# Mutating a nanobody against a Lactobacillus crispatus transposase

The target is the transposase IS204/IS1001/IS1096/IS1165 DDE domain-containing protein of Lactobacillus crispatus.

Target sequence: MTGIASIDRFHMVQMLTRSFNIFRVQIMKQFNKSSREYKLLKSPWMLYLMKHDKLNRTTPYYDWHFKDYLTQEHIVLDGLDCDQTLENTYWVMQDFMVVLKELTVRLNKLNVLLMAIEILVIS

Starting nanobody, numbered sequentially along its chain: QVQLVESGGGLVQAGGSLRLSCAASGRGFIIHDMGWFRQAPGKERDIVAAIDMFDPDIYYADSVKGRFTISRDNAKNTVYLQMNSLKPEDTAVYYCNAQVYLEEEERLEESWGQGTQVTVSS

Predicted structure:
Amino acid sequence: MTGIASIDRFHMVQMLTRSFNIFRVQIMKQFNKSSREYKLLKSPWMLYLMKHDKLNRTTPYYDWHFKDYLTQEHIVLDGLDCDQTLENTYWVMQDFMVVLKELTVRLNKLNVLLMAIEILVIS
Amino acid sequence: QVQLVESGGGLVQAGGSLRLSCAASGRGFIIHDMGWFRQAPGKERDIVAAIDMFDPDIYYADSVKGRFTISRDNAKNTVYLQMNSLKPEDTAVYYCNAQVYLEEEERLEESWGQGTQVTVSS
């Protein structure tokens, strides 16, 4: 007996972040390479793809592209200000990450219950 | 977890050369950039050189331009600092630094090596 197939959260998240990353690069390329906007959007691109609440807001790190100490959140929020559609898309992506996590938790709980029922039936 | 291990420090006479290496080891990480900082006694830790692991962007502090060369080997997660025409003011502890994405934690963090002493005698 097979349980309910788990939703592959990693695959779905990868699809979302890959699509967003392509869009970020398209927007970035509209700016001059020497501009602040280009540097913000080119900064560690991973910052734009991780969950927003995991961005550091309190401990600046040295960003050698700006020759200054900046927080991760500062970089991301300033970068999103470069384009309204990029900013809107970013927050939609963040919202979907929350939904996918919640759905995965509910499906995992159901899968555990189904496995327990299967053990009782087989024994 | 990421561990940065420096090697190649030592004592050298002015005008000499040293090559530093920093290897990142562990599982489940992606390195965005790596670099070298140095700290002389009584001074703050200052950036020396940095290299992007995805693009051909390289940075050098003005005090080392033309004398130091940073390079990378992405297959080994390793960065090198070739230090030529060394001067006594280059004497410092040299620290490897990396911006590292931790796949399991899904966050980017800064990682530091333990440091390697470089001493340039006159």

All structures and binding outcomes described here come from computation rather than measurement.

## CDR2 and CDR3 at the target's aromatic residues

The starting nanobody serves as the reference, the best design so far. The first variant changes alanine 50 to glutamine and aspartate 57 to asparagine. Both original CDR2 residues lie against target Trp64, and Asp57 also forms a salt bridge with target Lys42. When these mutations are applied, binding is predicted to weaken sharply. The variant cannot be placed reliably on the target. Crowding at Trp64 or loss of the charge pair could be responsible.

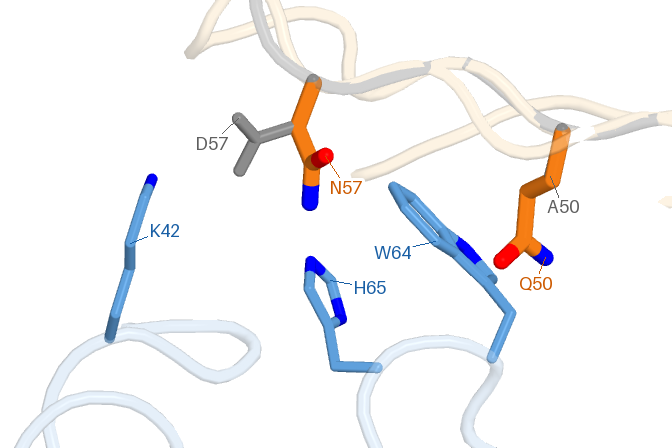
Alanine 50 to glutamine and aspartate 57 to asparagine, overlaid on the reference pose, with old side chains gray, new ones orange and target Lys42, Trp64 and His65 blue. Only one of the repeated predictions is pictured each time, with dashes for its possible hydrogen bonds; a bond that most other predictions lack is treated as absent in the text.

The next variant changes glutamine 99 to methionine in CDR3, where the glutamine rests on target Tyr61. For this variant, the predicted affinity improves, and it becomes the reference. Met99 meets the same ring, and its flexible, nonpolar side chain probably suits that surface better than an amide. Elsewhere, binder Asp33 and Asp52 gain hydrogen bonds to target Trp64 and His65, respectively, while binder Asp55 loses a salt bridge to target Lys42 and binder Leu108 leaves target Pro44.

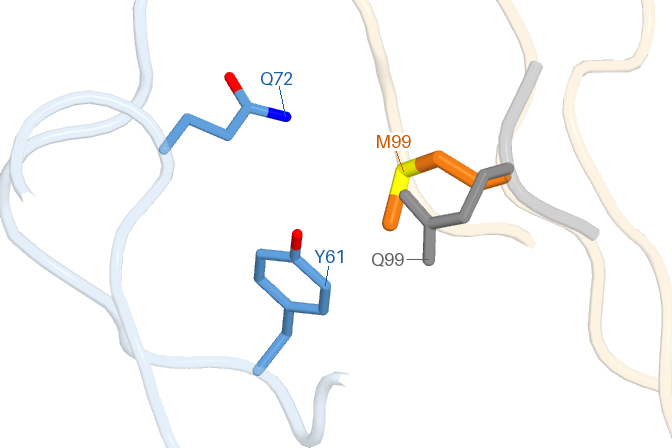
Glutamine 99 to methionine, with target Tyr61 and Gln72.

With Met99 in place, a variant changes tyrosine 59 to tryptophan and arginine 107 to tyrosine. Tyr59 lies against target Trp64 and Lys67, whereas Arg107 only grazes target Met50 and Lys54. The pair is a large loss for predicted binding. No dependable complex emerges. The larger indole may not fit the tyrosine's space, although an effect at position 107 cannot be excluded.

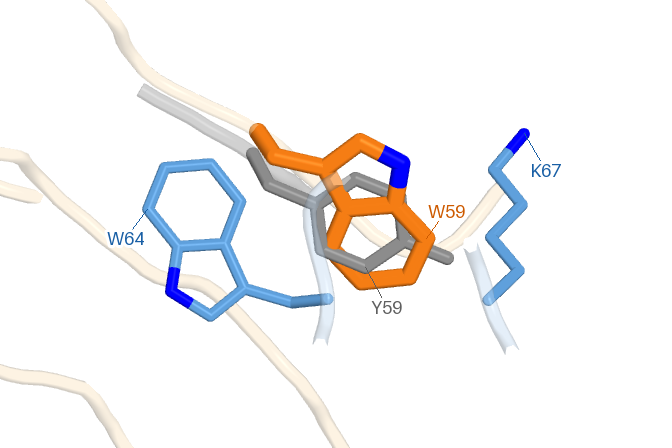
Tyrosine 59 to tryptophan, with target Trp64 and Lys67.

## Around the target helix at Met46

Histidine 32 to glutamine is paired with alanine 50 to isoleucine. His32, in CDR1, contacts target Trp45 and Met46, and Ala50 contacts target Trp64. With these mutations, the nanobody is expected to bind far less well. Its position on the target becomes uncertain. A branched side chain may be too bulky at position 50, but removing the histidine ring could also contribute.

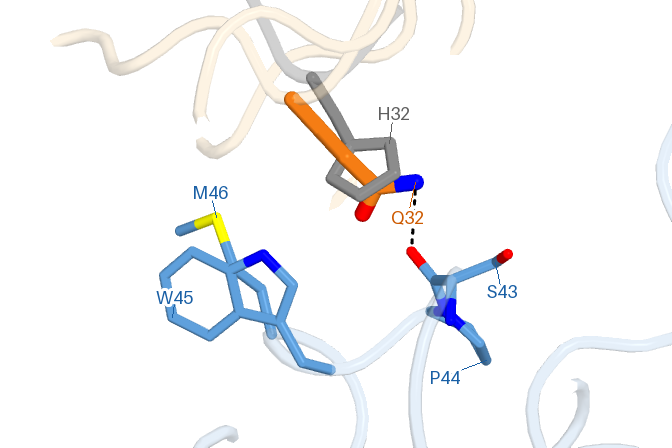
Histidine 32 to glutamine, with target Ser43, Pro44, Trp45 and Met46.

Another variant changes glycine 28 to serine and leucine 108 to methionine. Gly28, in CDR1, has no lasting contact with the target. Leu108, in CDR3, touches target Leu47 and makes a backbone hydrogen bond to target Gln72. Judged against the reference, the pair confers little change in predicted binding, and neither mutation is carried forward from this variant. Ser28 finds no regular partner. Met108 keeps the leucine's interactions and also lies against target Met46 and Gln72, so a broader contact need not mean a better design.

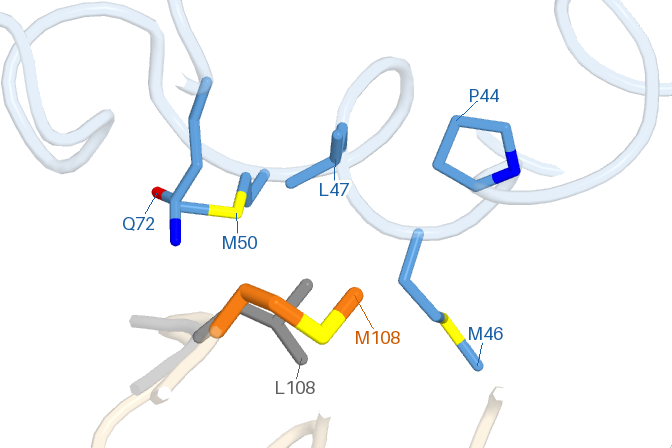
Leucine 108 to methionine, with target Pro44, Met46, Leu47, Met50 and Gln72.

Next come alanine 50 to serine and tyrosine 101 to arginine. Ala50 sits against target Trp64, and Tyr101, in CDR3, against target Met46. If the binder acquires both, the complex is predicted to be much less stable. No convincing arrangement is found. Each mutation brings a more polar group to a largely nonpolar contact, so either could explain the loss.

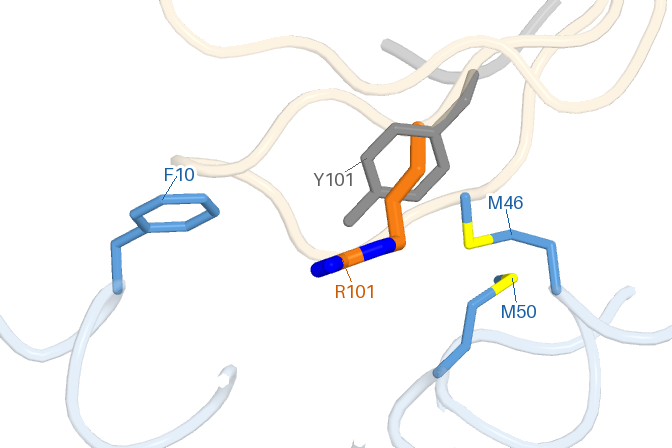
Tyrosine 101 to arginine, with target Phe10, Met46 and Met50.

Histidine 32 to lysine is then combined with leucine 108 to methionine. His32 touches target Trp45 and Met46, while Leu108 touches target Leu47 and bonds through its backbone to target Gln72. When these mutations are applied, modelled binding strengthens greatly, and both join Met99 in the reference. Lys32 lies along target Met46 and donates a hydrogen bond to the backbone of target Ser43. Met108 keeps the backbone bond and spans target Met46, Leu47 and Met50. The gain comes despite binder Asp33 losing its hydrogen bond to target Trp64 and binder Asp55 easing away from target Lys42. Since the earlier Met108 variant changed little, the lysine's new bond is the likelier cause, though the mutations may cooperate.

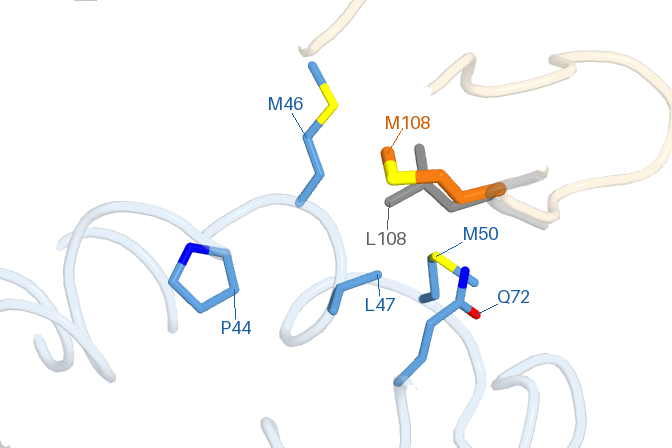
Leucine 108 to methionine in this variant, with target Pro44, Met46, Leu47, Met50 and Gln72.

## The loops around target Lys42, Tyr61 and His65

From this reference, a variant changes aspartate 55 to serine in CDR2 and glutamate 103 to arginine in CDR3. Asp55 now only brushes target Lys42, and Glu103 has no consistent partner. For this variant, the computed affinity holds roughly steady, and the reference stands. Ser55 also brushes Lys42, and Arg103 stays unengaged. Charge seems to matter little at such loosely involved positions.

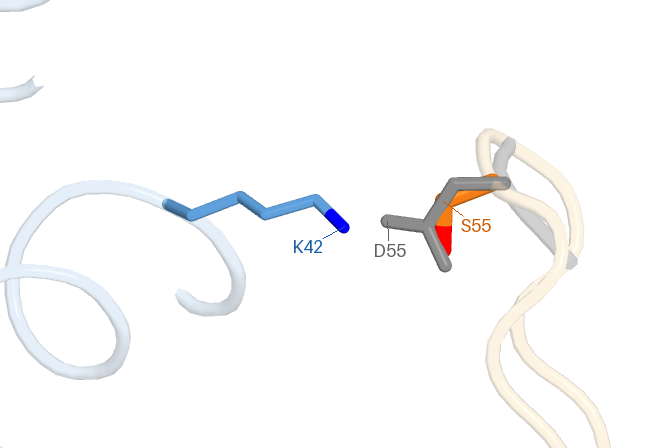
Aspartate 55 to serine, with target Lys42.

Isoleucine 31 to valine in CDR1 accompanies methionine 53 to phenylalanine in CDR2. Neither original residue maintains contact with the target. The pair is essentially neutral for predicted binding and is not retained. The replacements are equally uninvolved, which probably explains why their different sizes are tolerated.

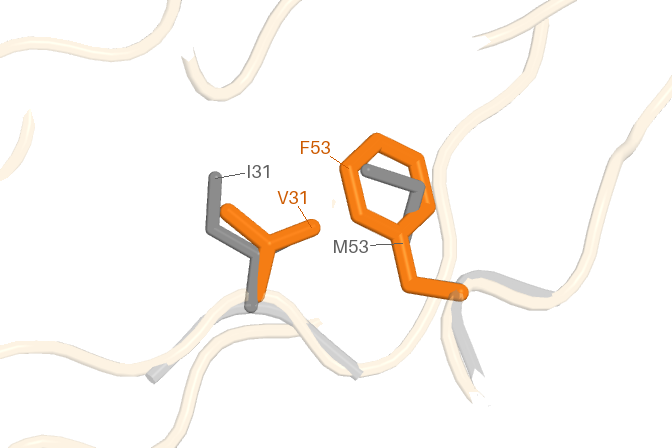
Isoleucine 31 to valine and methionine 53 to phenylalanine, with no target residue near enough to draw.

Aspartate 55 to serine returns, now with methionine 99 to histidine. Asp55 skims target Lys42, and Met99 rests on target Tyr61. With both in place, the nanobody is expected to bind much more weakly. Each new residue keeps its predecessor's partner, so contacts alone do not explain the decline. Because Ser55 is tolerated in the earlier pairing, His99 is the likely cause. Like glutamine, histidine is polar and may suit this site less well than methionine.

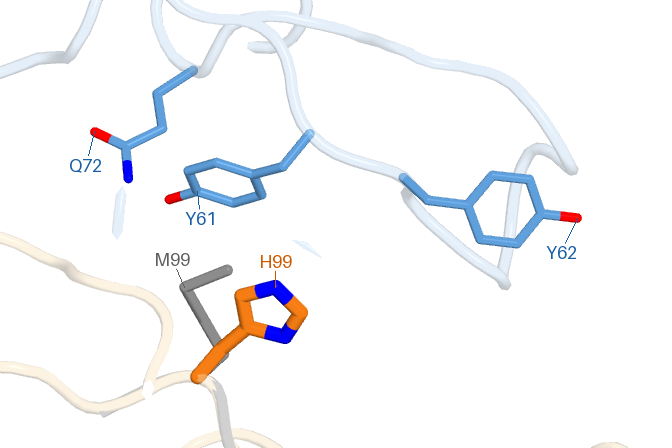
Methionine 99 to histidine, with target Tyr61, Tyr62 and Gln72.

Within CDR2, a variant changes aspartate 52 to tyrosine and isoleucine 58 to leucine. Asp52 contacts target Trp64 and His65 and hydrogen-bonds to the latter, while Ile58 scarcely reaches Trp64. Judged against the reference, the pair confers greatly diminished predicted binding. The binding geometry is left unresolved. Replacing a short hydrogen-bonding carboxylate with a bulky ring is a plausible cause, but the two mutations are not tested separately.

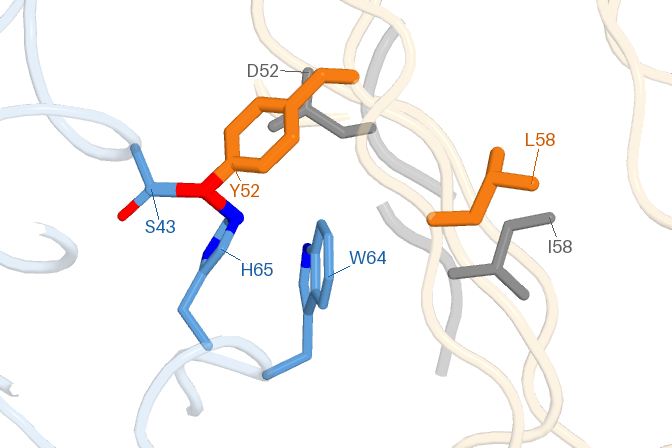
Aspartate 52 to tyrosine and isoleucine 58 to leucine, with target Ser43, Trp64 and His65.

## Side chains facing target Met46, Met50 and Trp64

Alanine 50 to glutamate is paired with methionine 108 to isoleucine. Ala50 touches target Trp64, while Met108 covers target Met46, Leu47 and Met50 and bonds through its backbone to target Gln72. If the binder acquires both, the modelled complex becomes far less stable. No trustworthy contacts can be assigned. Glutamate may force a charge against the tryptophan, and isoleucine may lack methionine's reach.

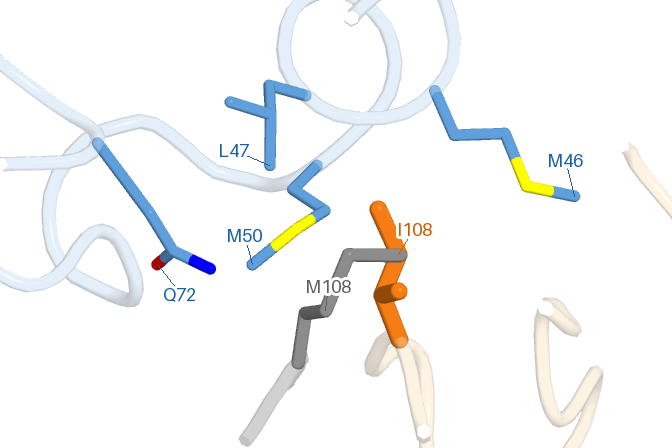
Methionine 108 to isoleucine, with target Met46, Leu47, Met50 and Gln72.

A single mutation changes tyrosine 101 to isoleucine. In the current reference, Tyr101 lies against target Met50. When this mutation is applied, binding is predicted to weaken. Ile101 contacts target Met46 instead. Nonpolar character alone therefore seems insufficient, and the tyrosine's length or flat ring may matter.

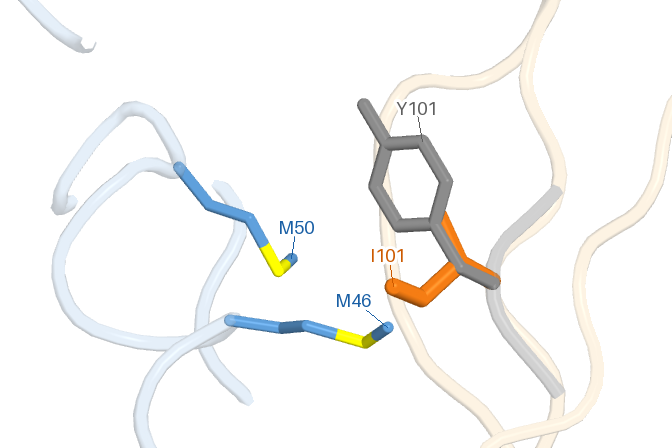
Tyrosine 101 to isoleucine, with target Met46 and Met50.

Another variant changes lysine 32 to alanine. Lys32 bonds to the backbone of target Ser43 and lies along target Met46. For this variant, the predicted affinity declines steeply. Ala32 only grazes target Pro44 and Met46, and added contacts from binder Asp55 to target Lys42 and binder Met108 to target Pro44 do not compensate. This isolates the lysine's importance, which probably reflects both its amino group and its long aliphatic stem.

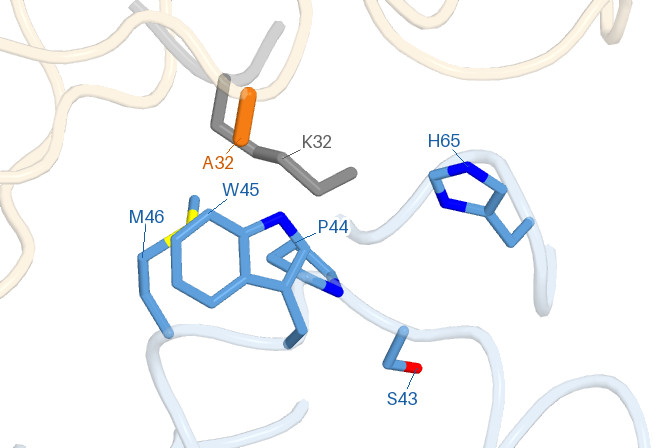
Lysine 32 to alanine, with target Ser43, Pro44, Trp45, Met46 and His65.

Lysine 32 to glycine is combined with tyrosine 59 to glutamine. Lys32 engages target Ser43 and Met46, and Tyr59 engages target Trp64 and Lys67. The pair is a large loss for predicted binding. The variant settles into no clear orientation. Given the alanine result, losing the lysine may suffice, and removing the aromatic ring may add to the cost.

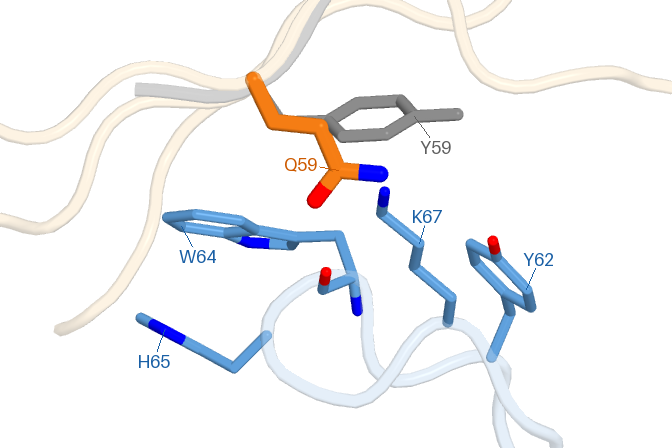
Tyrosine 59 to glutamine, overlaid on the reference pose, with target Tyr62, Trp64, His65 and Lys67.

## The whole interface

The best design carries histidine 32 to lysine, glutamine 99 to methionine and leucine 108 to methionine. Its interface is modelled with confidence, and its predicted binding is far better than that of the starting nanobody.

Final sequence: QVQLVESGGGLVQAGGSLRLSCAASGRGFIIKDMGWFRQAPGKERDIVAAIDMFDPDIYYADSVKGRFTISRDNAKNTVYLQMNSLKPEDTAVYYCNAMVYLEEEERMEESWGQGTQVTVSS

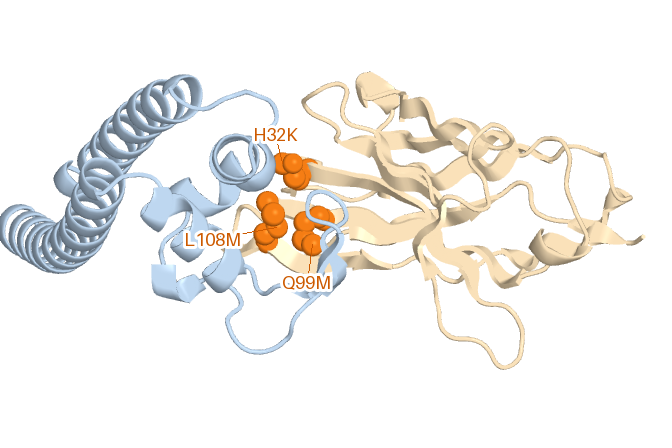
The final complex, with the target pale blue, the binder pale orange and the mutated side chains as orange spheres.

The predictions favor a binder that covers two patches. At the target helix bearing Met46, Leu47 and Met50, they favor a long hydrogen-bond donor at binder position 32, tyrosine at 101 and methionine at 108, where leucine may also serve. Binder Ile30 and Phe54 add nonpolar contacts, and the backbones of binder residues 105 and 108 bond to target Lys54 and Gln72, respectively.

At the target's aromatic patch of Tyr61, Tyr62, Trp64 and His65, the predictions favor a flexible, nonpolar side chain at binder position 99. Binder Asp33 and Asp52 hydrogen-bond to target His65, while binder Ile47, Ala50, Asp57 and Tyr59 surround target Trp64.

The predictions argue against truncating Lys32, making position 99 polar or replacing Tyr101. They also favor leaving binder Ala50, Asp52, Asp57 and Tyr59 alone, although that evidence comes entirely from paired mutations. The changes tried at binder positions 28, 31, 53, 55 and 103 offer no evident predicted benefit.